An arginine on a helix of retinol-binding protein 2 stands out at this binding site, where it and a nearby lysine form a positive patch beside nonpolar side chains. The binder is a nanobody, and both chains are numbered sequentially. Every structure and binding effect described here is computed, and none has been measured.

Target sequence: MTKDQNGTWEMESNENFEGYMKALDIDFATRKIAVRLTQTKIIVQDGDNFKTKTNSTFRNYDLDFTVGVEFDEHTKGLDGRNVKTLVTWEGNTLVCVQKGEKENRGWKQWVEGDKLYLELTCGDQVCRQVFKKK

Starting nanobody, the initial running best: QVQLQESGGGLVQPGGSLRLSCAASGFTQPSGLESWVRQAPGEGREWVSDILVLSGRTYYADSVKGRFTIARDNVKNTLYLLMDSLKSDDTAVYYCARYTWDEEKNRYVSYWGQGTQVTVSS

Backbone model:
């Protein structure tokens, strides 16, 4: 069960999204709007194959991946960079490394009960997001 | 040419009410977010309130929560700040701001009005 992340997940909290966005060099005006957004994450998972959507009032971001398979990612929904992205399992946690201009960039995502946890990292900044299953 | 113009300020006694307006012209699309910000004499700018235009969701600084209401008229493209139970600490120049997506720059850019004076004094 703990590797199963399927569902529609609604954001409950978004800690230090401002710091994460600053580390990505996102401008003040965009950060002001982005910190106000409530996000919905839709995950369709079949084994190691993920089709994900992250939706908000203004912007949507789709990310499809296979665990263990590196791919080119354009982060259009955020900083608009091109990175090489690899997602792996560490236990029941998805661990993502996004190689590119920014050091120590990636995320971790896991489920505990009816909650999905997402940690976004860039440099020395960590953003912690919590979603609740619908 | 885009323009924001505040109005509705003035002198009011403590406990009084005012409605500020921010008229927008020259904008071709709705903004993503609209704001009120104030600046008291000799002080920095203080955020007052935000509205997310598409969802209508509103946010307030603790100092004004429960007393001020931000609202928008989509037909007139006008932003309002309804100010009740005014205190001397509310004395400031009030500015409106609008944050609009710029496709070329791939970011939001801000536009600001010239401000309207609110003075709360007995």
């Amino acid at each position: 069960m703990t590797k199963d992340q399927n569902g529609t997940w609604e954001m409950e909290s978004n800690e230090n999204f401002e710091g994460y966005m600053k580390a990505l060099d996102i401008d003040f005006a965009t950060r002001k709007i982005a910190v106000r957004l409530t996000q919905t994450k839709i995950i369709v998972q079949d084994g190691d194959n993920f089709k994900t959507k992250t939706n908000s009032t203004f912007r949507n971001y789709d990310l499809d991946f296979t665990v263990g398979v590196e791919f080119d990612e354009h982060t259009k929904g955020l900083d608009g960079r091109n990175v090489k992205t690899l997602v792996t399992w560490e236990g029941n946690t998805l661990v993502c490394v996004q190689k590119g201009e920014k050091e120590n960039r990636g995320w971790k995502q896991w489920v505990e009960g009816d909650k999905l946890y997402l940690e976004l990292t860039c440099g020395d900044q960590v953003c912690r997001q919590v979603f609740k299953k619908k | 040419q885009v323009q924001l113009q505040e109005s509705g300020g003035g002198l009011v006694q403590p406990g009084g009410s005012l409605r500020l307006s921010c008229a927008a012209s020259g904008f071709t699309q709705p903004s993503g977010l609209e704001s009120w910000v104030r600046q008291a004499p000799g002080e920095g700018r203080e955020w007052v309130s935000d509205i997310l235009v598409l969802s209508g969701r509103t946010y307030y600084a603790d100092s004004v929560k429960g007393r001020f209401t931000i609202a928008r008229d989509n037909v007139k493209n006008t932003l309002y700040l309804l100010m009740d139970s005014l205190k001397s600490d509310d004395t400031a120049v009030y500015y409106c701001a609008r944050y609009t997506w710029d496709e070329e720059k791939n970011r939001y850019v801000s536009y600001w009005g010239q401000g309207t004076q609110v003075t709360v004094s007995s």

## Candidate 1

What follows from Y99D and R107K, both in the binder's CDR3 loop?

The modelled interface deteriorates. Y99 lies against target A29, K32 and I33, and R107 meets target D27, but the variant cannot be placed reliably. Aspartate probably covers the helix poorly, though neither swap is tested alone.

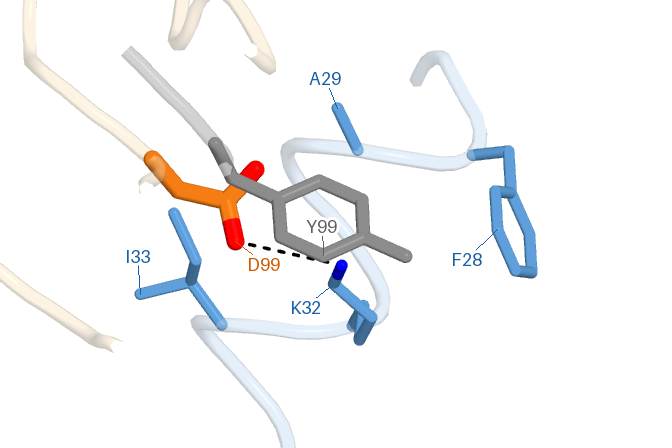
Y99D beside target F28, A29, K32 and I33, with the old side chain gray, the new one orange and target residues blue. Throughout, dashed lines are the polar contacts of just the one model drawn; some don't hold up in repeat predictions, and the text doesn't count them.

## Candidate 2

How does Y108R, also in CDR3, fare?

It is predicted to bind worse. Y108 rests on target A29, T30 and I33, and its backbone hydrogen-bonds to T30. Arginine's contacts are uncertain, but its charge may suit this largely nonpolar patch badly.

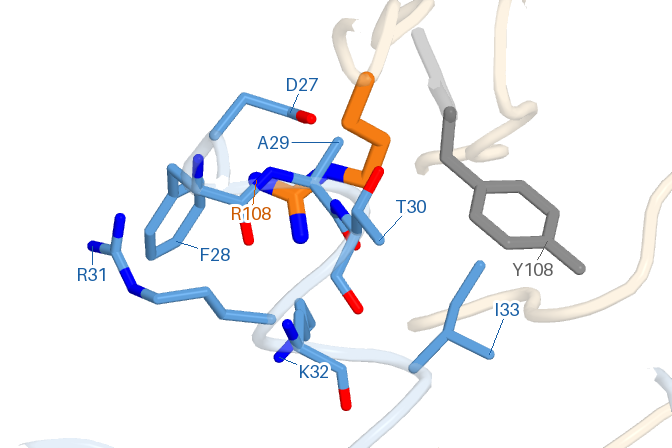
Y108R laid onto the earlier pose, near target A29, T30 and I33.

## Candidate 3

What does Y59L do in the CDR2 loop?

The swap is computed to be unfavorable. Y59 leans on target R36 and hydrogen-bonds to its backbone. No dependable structure emerges with leucine, whose lack of a ring and hydroxyl may explain the loss.

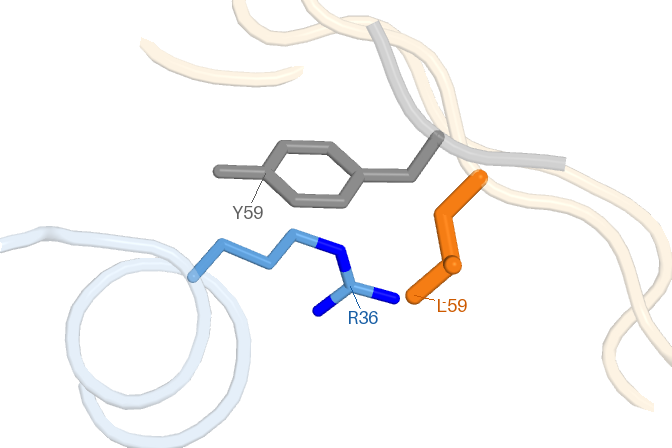
Y59L beside target R36.

## Candidate 4

What happens when D50Q in CDR2 accompanies Y108S?

Predicted binding worsens, and the binder's placement becomes unclear. D50 forms salt bridges with target K32 and R36, which neutral glutamine cannot reproduce, while serine offers target A29 and I33 less surface than tyrosine. Either swap could be responsible.

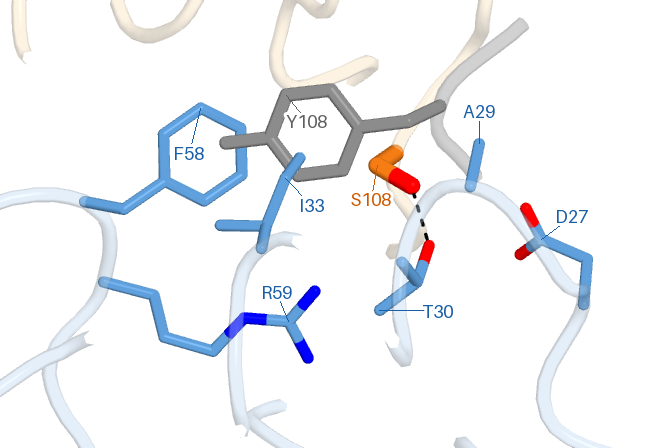
Y108S near target A29, T30 and I33.

## Candidate 5

How do Y59E and Y99T perform together?

The pair is computed to be unfavorable. It removes the rings that meet target R36 and the target's A29, K32 and I33. Lost helix coverage is a plausible cause, but the new contacts are unresolved and the effects inseparable.

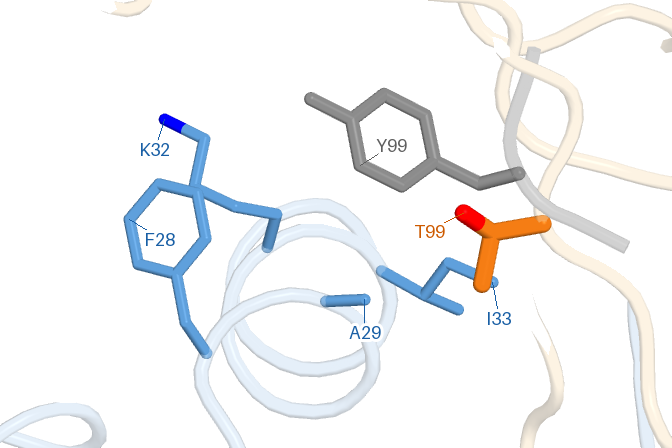
Y99T beside target F28, A29, K32 and I33.

## Candidate 6

What is the effect of R107H in CDR3?

Predicted binding is about the same, and the swap is not kept. Histidine touches target D27 as arginine does, suggesting that this contact needs no full positive charge.

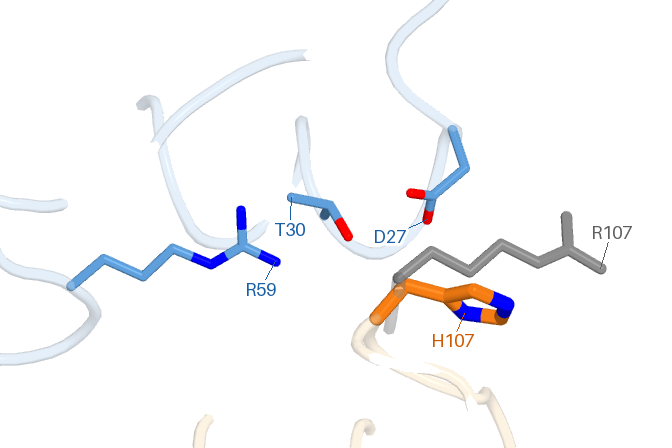
R107H with target D27, T30 and R59.

## Candidate 7

Where does Y108N, a change from ring to amide, leave the design?

The modelled interface deteriorates. Asparagine is smaller and more polar than the tyrosine lying over target A29, T30 and I33, but without a trustworthy structure, the contacts do not settle the cause.

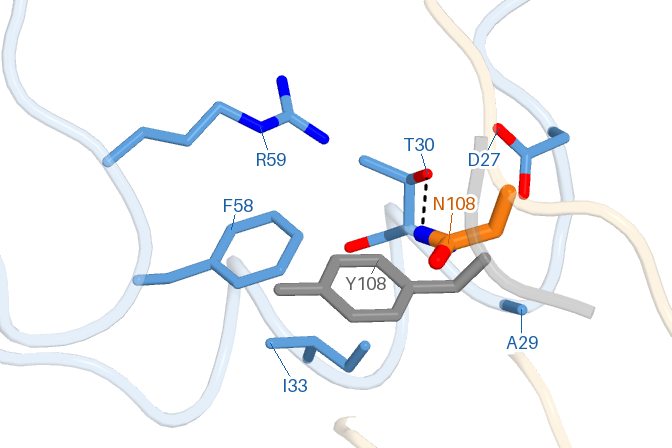
Y108N near target A29, T30 and I33.

## Candidate 8

What comes of shortening a CDR2 side chain with L54V?

The computed effect is neutral, so L54 stays. Leucine reaches target T57 and F58, whereas valine makes no lasting contact. That reach apparently contributes little.

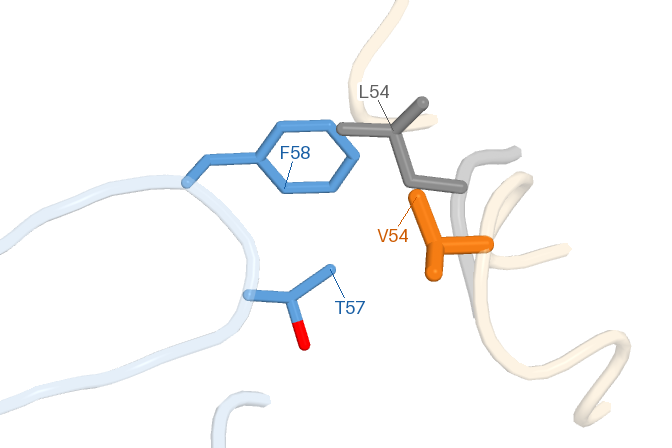
L54V beside target T57 and F58.

## Candidate 9

How does S55H in CDR2 combine with Y108I?

This candidate is predicted to bind worse and has no reliable placement. S55 has no stable target contact to lose. Branched isoleucine may fit poorly where tyrosine meets target A29, T30 and I33, although histidine could also interfere.

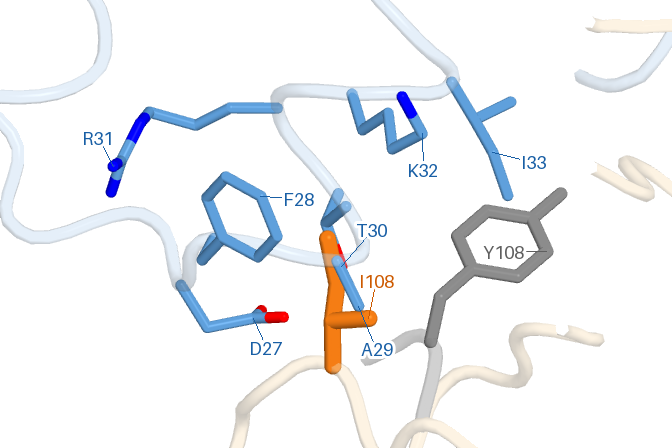
Y108I laid onto the earlier pose, near target A29, T30 and I33.

## Candidate 10

What about Y108L on its own?

Leucine is computed to be unfavorable, and its contacts cannot be assigned. Nonpolar character alone seems insufficient to replace tyrosine's fit against target A29, T30 and I33. The starting design remains the running best.

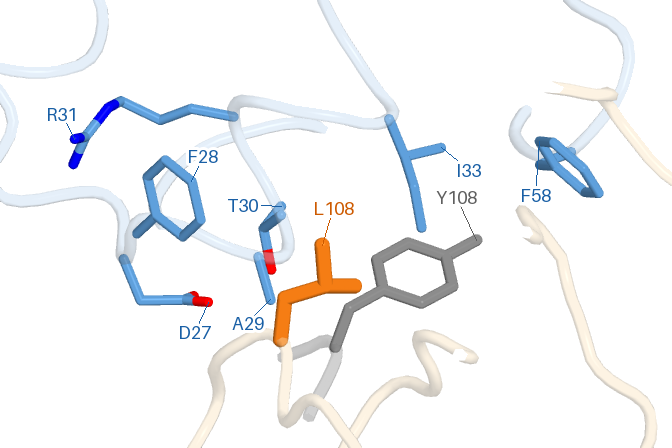
Y108L laid onto the earlier pose, near target A29, T30, I33 and F58.

## Candidate 11

What does G32I do in the CDR1 loop?

The modelled interface improves greatly, making this the running best. Glycine only grazes target I33 and F58, while isoleucine settles against I33, probably filling a nonpolar gap. The gain comes despite losses elsewhere: binder R57 gives up its hydrogen bond to target T38, and binder W101 and R107 lose contact with target R59 and D27, respectively.

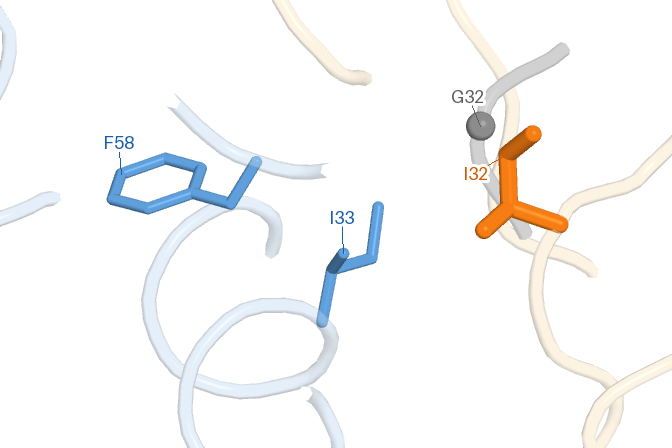
G32I beside target I33 and F58.

## Candidate 12

With I32 carried forward, how do L52W in CDR2 and Y99E fare?

They are predicted to bind far worse, with no credible arrangement of the complex. In the running best, L52 touches target R36, and Y99 covers target F28, A29, K32 and I33. Tryptophan may crowd the first spot, or glutamate may bury a charge at the second.

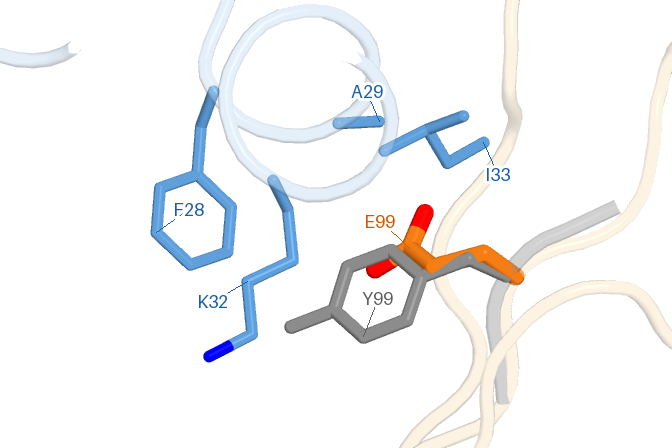
Y99E laid onto the earlier pose, beside target F28, A29, K32 and I33.

## Candidate 13

What results from pairing Y108G with S110E in CDR3?

The pair is computed to be highly favorable, and both swaps enter the running best. Y108's contacts with target A29 and I33 give way to a backbone hydrogen bond from G108 to target T30. Where S110 merely brushes target A29, E110 rests against target F28.

Binder W101 also gains contact with target T30, I33 and F58. Removing the side chain at 108 may let the loop bring this tryptophan onto the nonpolar patch, but neither swap can be credited alone.

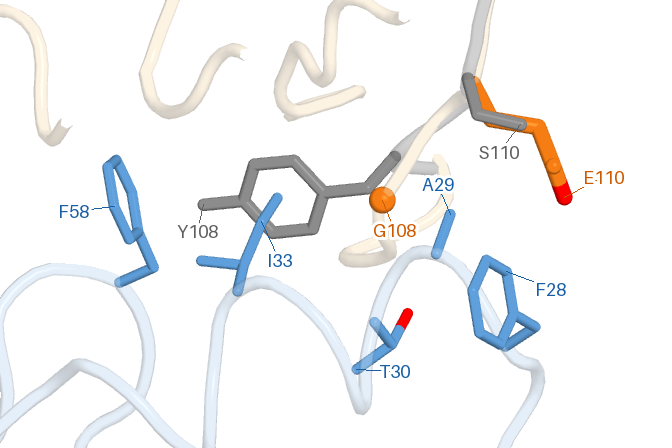
Y108G and S110E with target F28, A29, T30, I33 and F58.

## Candidate 14

How does the design respond to D50S alone?

The modelled interface deteriorates sharply, and the binder's position becomes uncertain. Serine is short and uncharged, so it cannot keep the salt bridges to target K32 and R36. This single swap suggests that the charge pairing anchors the binder.

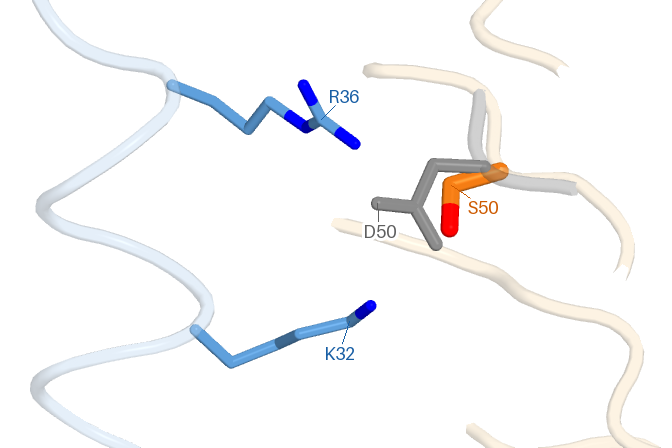
D50S laid onto the earlier pose, beside target K32 and R36.

## Candidate 15

What do L52D and G108L do together?

Predicted binding is far worse, and the new contacts are undetermined. Aspartate replaces the nonpolar surface against target R36 and adds an acid near binder D50. Leucine adds bulk where G108's backbone bonds to target T30, possibly displacing binder W101. Either could account for the result.

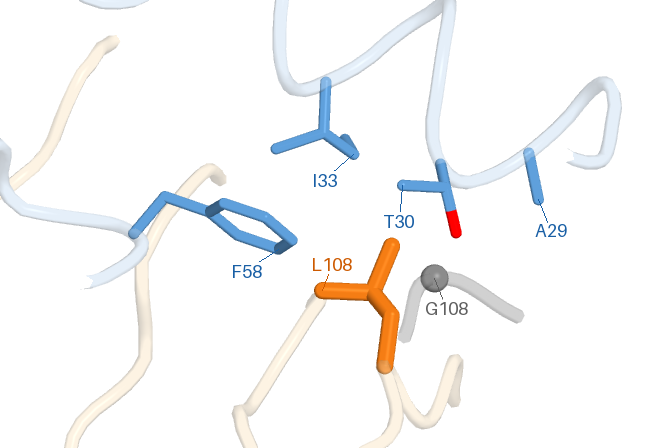
G108L near target A29, T30, I33 and F58.

## Candidate 16

What is the outcome of L52H?

It is computed to be unfavorable and is not kept. Leucine sits against target R36, whereas histidine loses that contact and only skims target L37 and T57. Leucine likely makes a better partner for the hydrocarbon stretch of the arginine.

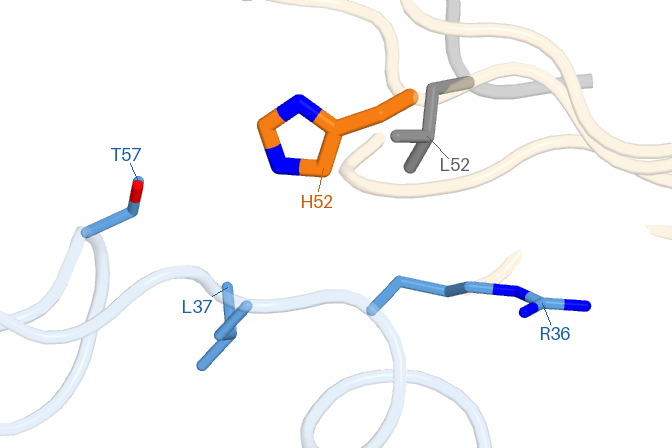
L52H with target R36, L37 and T57.

## The overall best

Candidate 13, carrying G32I, Y108G and S110E, is predicted to bind far better than the start, and its interface is modelled with confidence.

Its sequence: QVQLQESGGGLVQPGGSLRLSCAASGFTQPSILESWVRQAPGEGREWVSDILVLSGRTYYADSVKGRFTIARDNVKNTLYLLMDSLKSDDTAVYYCARYTWDEEKNRGVEYWGQGTQVTVSS

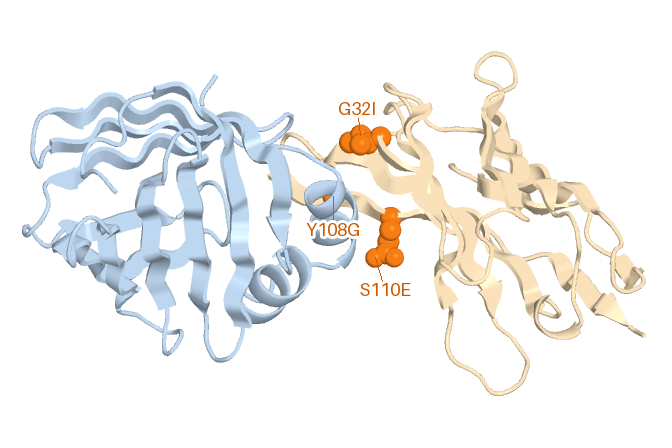
The whole final complex, with the target pale blue, the binder pale orange and the side chains that differ from the start as orange spheres.

## What this target wants

At the target's positive patch, K32 and R36, the predictions favor aspartate at binder position 50, with L52 and Y59 lying against the arginine. Binder L33 also meets this patch but is untested.

Around target I33 and F58, they favor nonpolar bulk from binder I32 and W101, with aromatic Y99 along the helix. Glycine at 108 and glutamate at 110 are favored as a pair, meeting target T30 and F28. Binder positions 54 and 107 appear more tolerant, accepting valine and histidine respectively.

The predictions argue against neutralizing binder D50, replacing L52 with a ring or an acid, or trading Y59 and Y99 for smaller or acidic side chains, although several of those swaps appear only in pairs. They also disfavor arginine, asparagine and leucine at 108, where room for the loop may matter more than added nonpolar surface.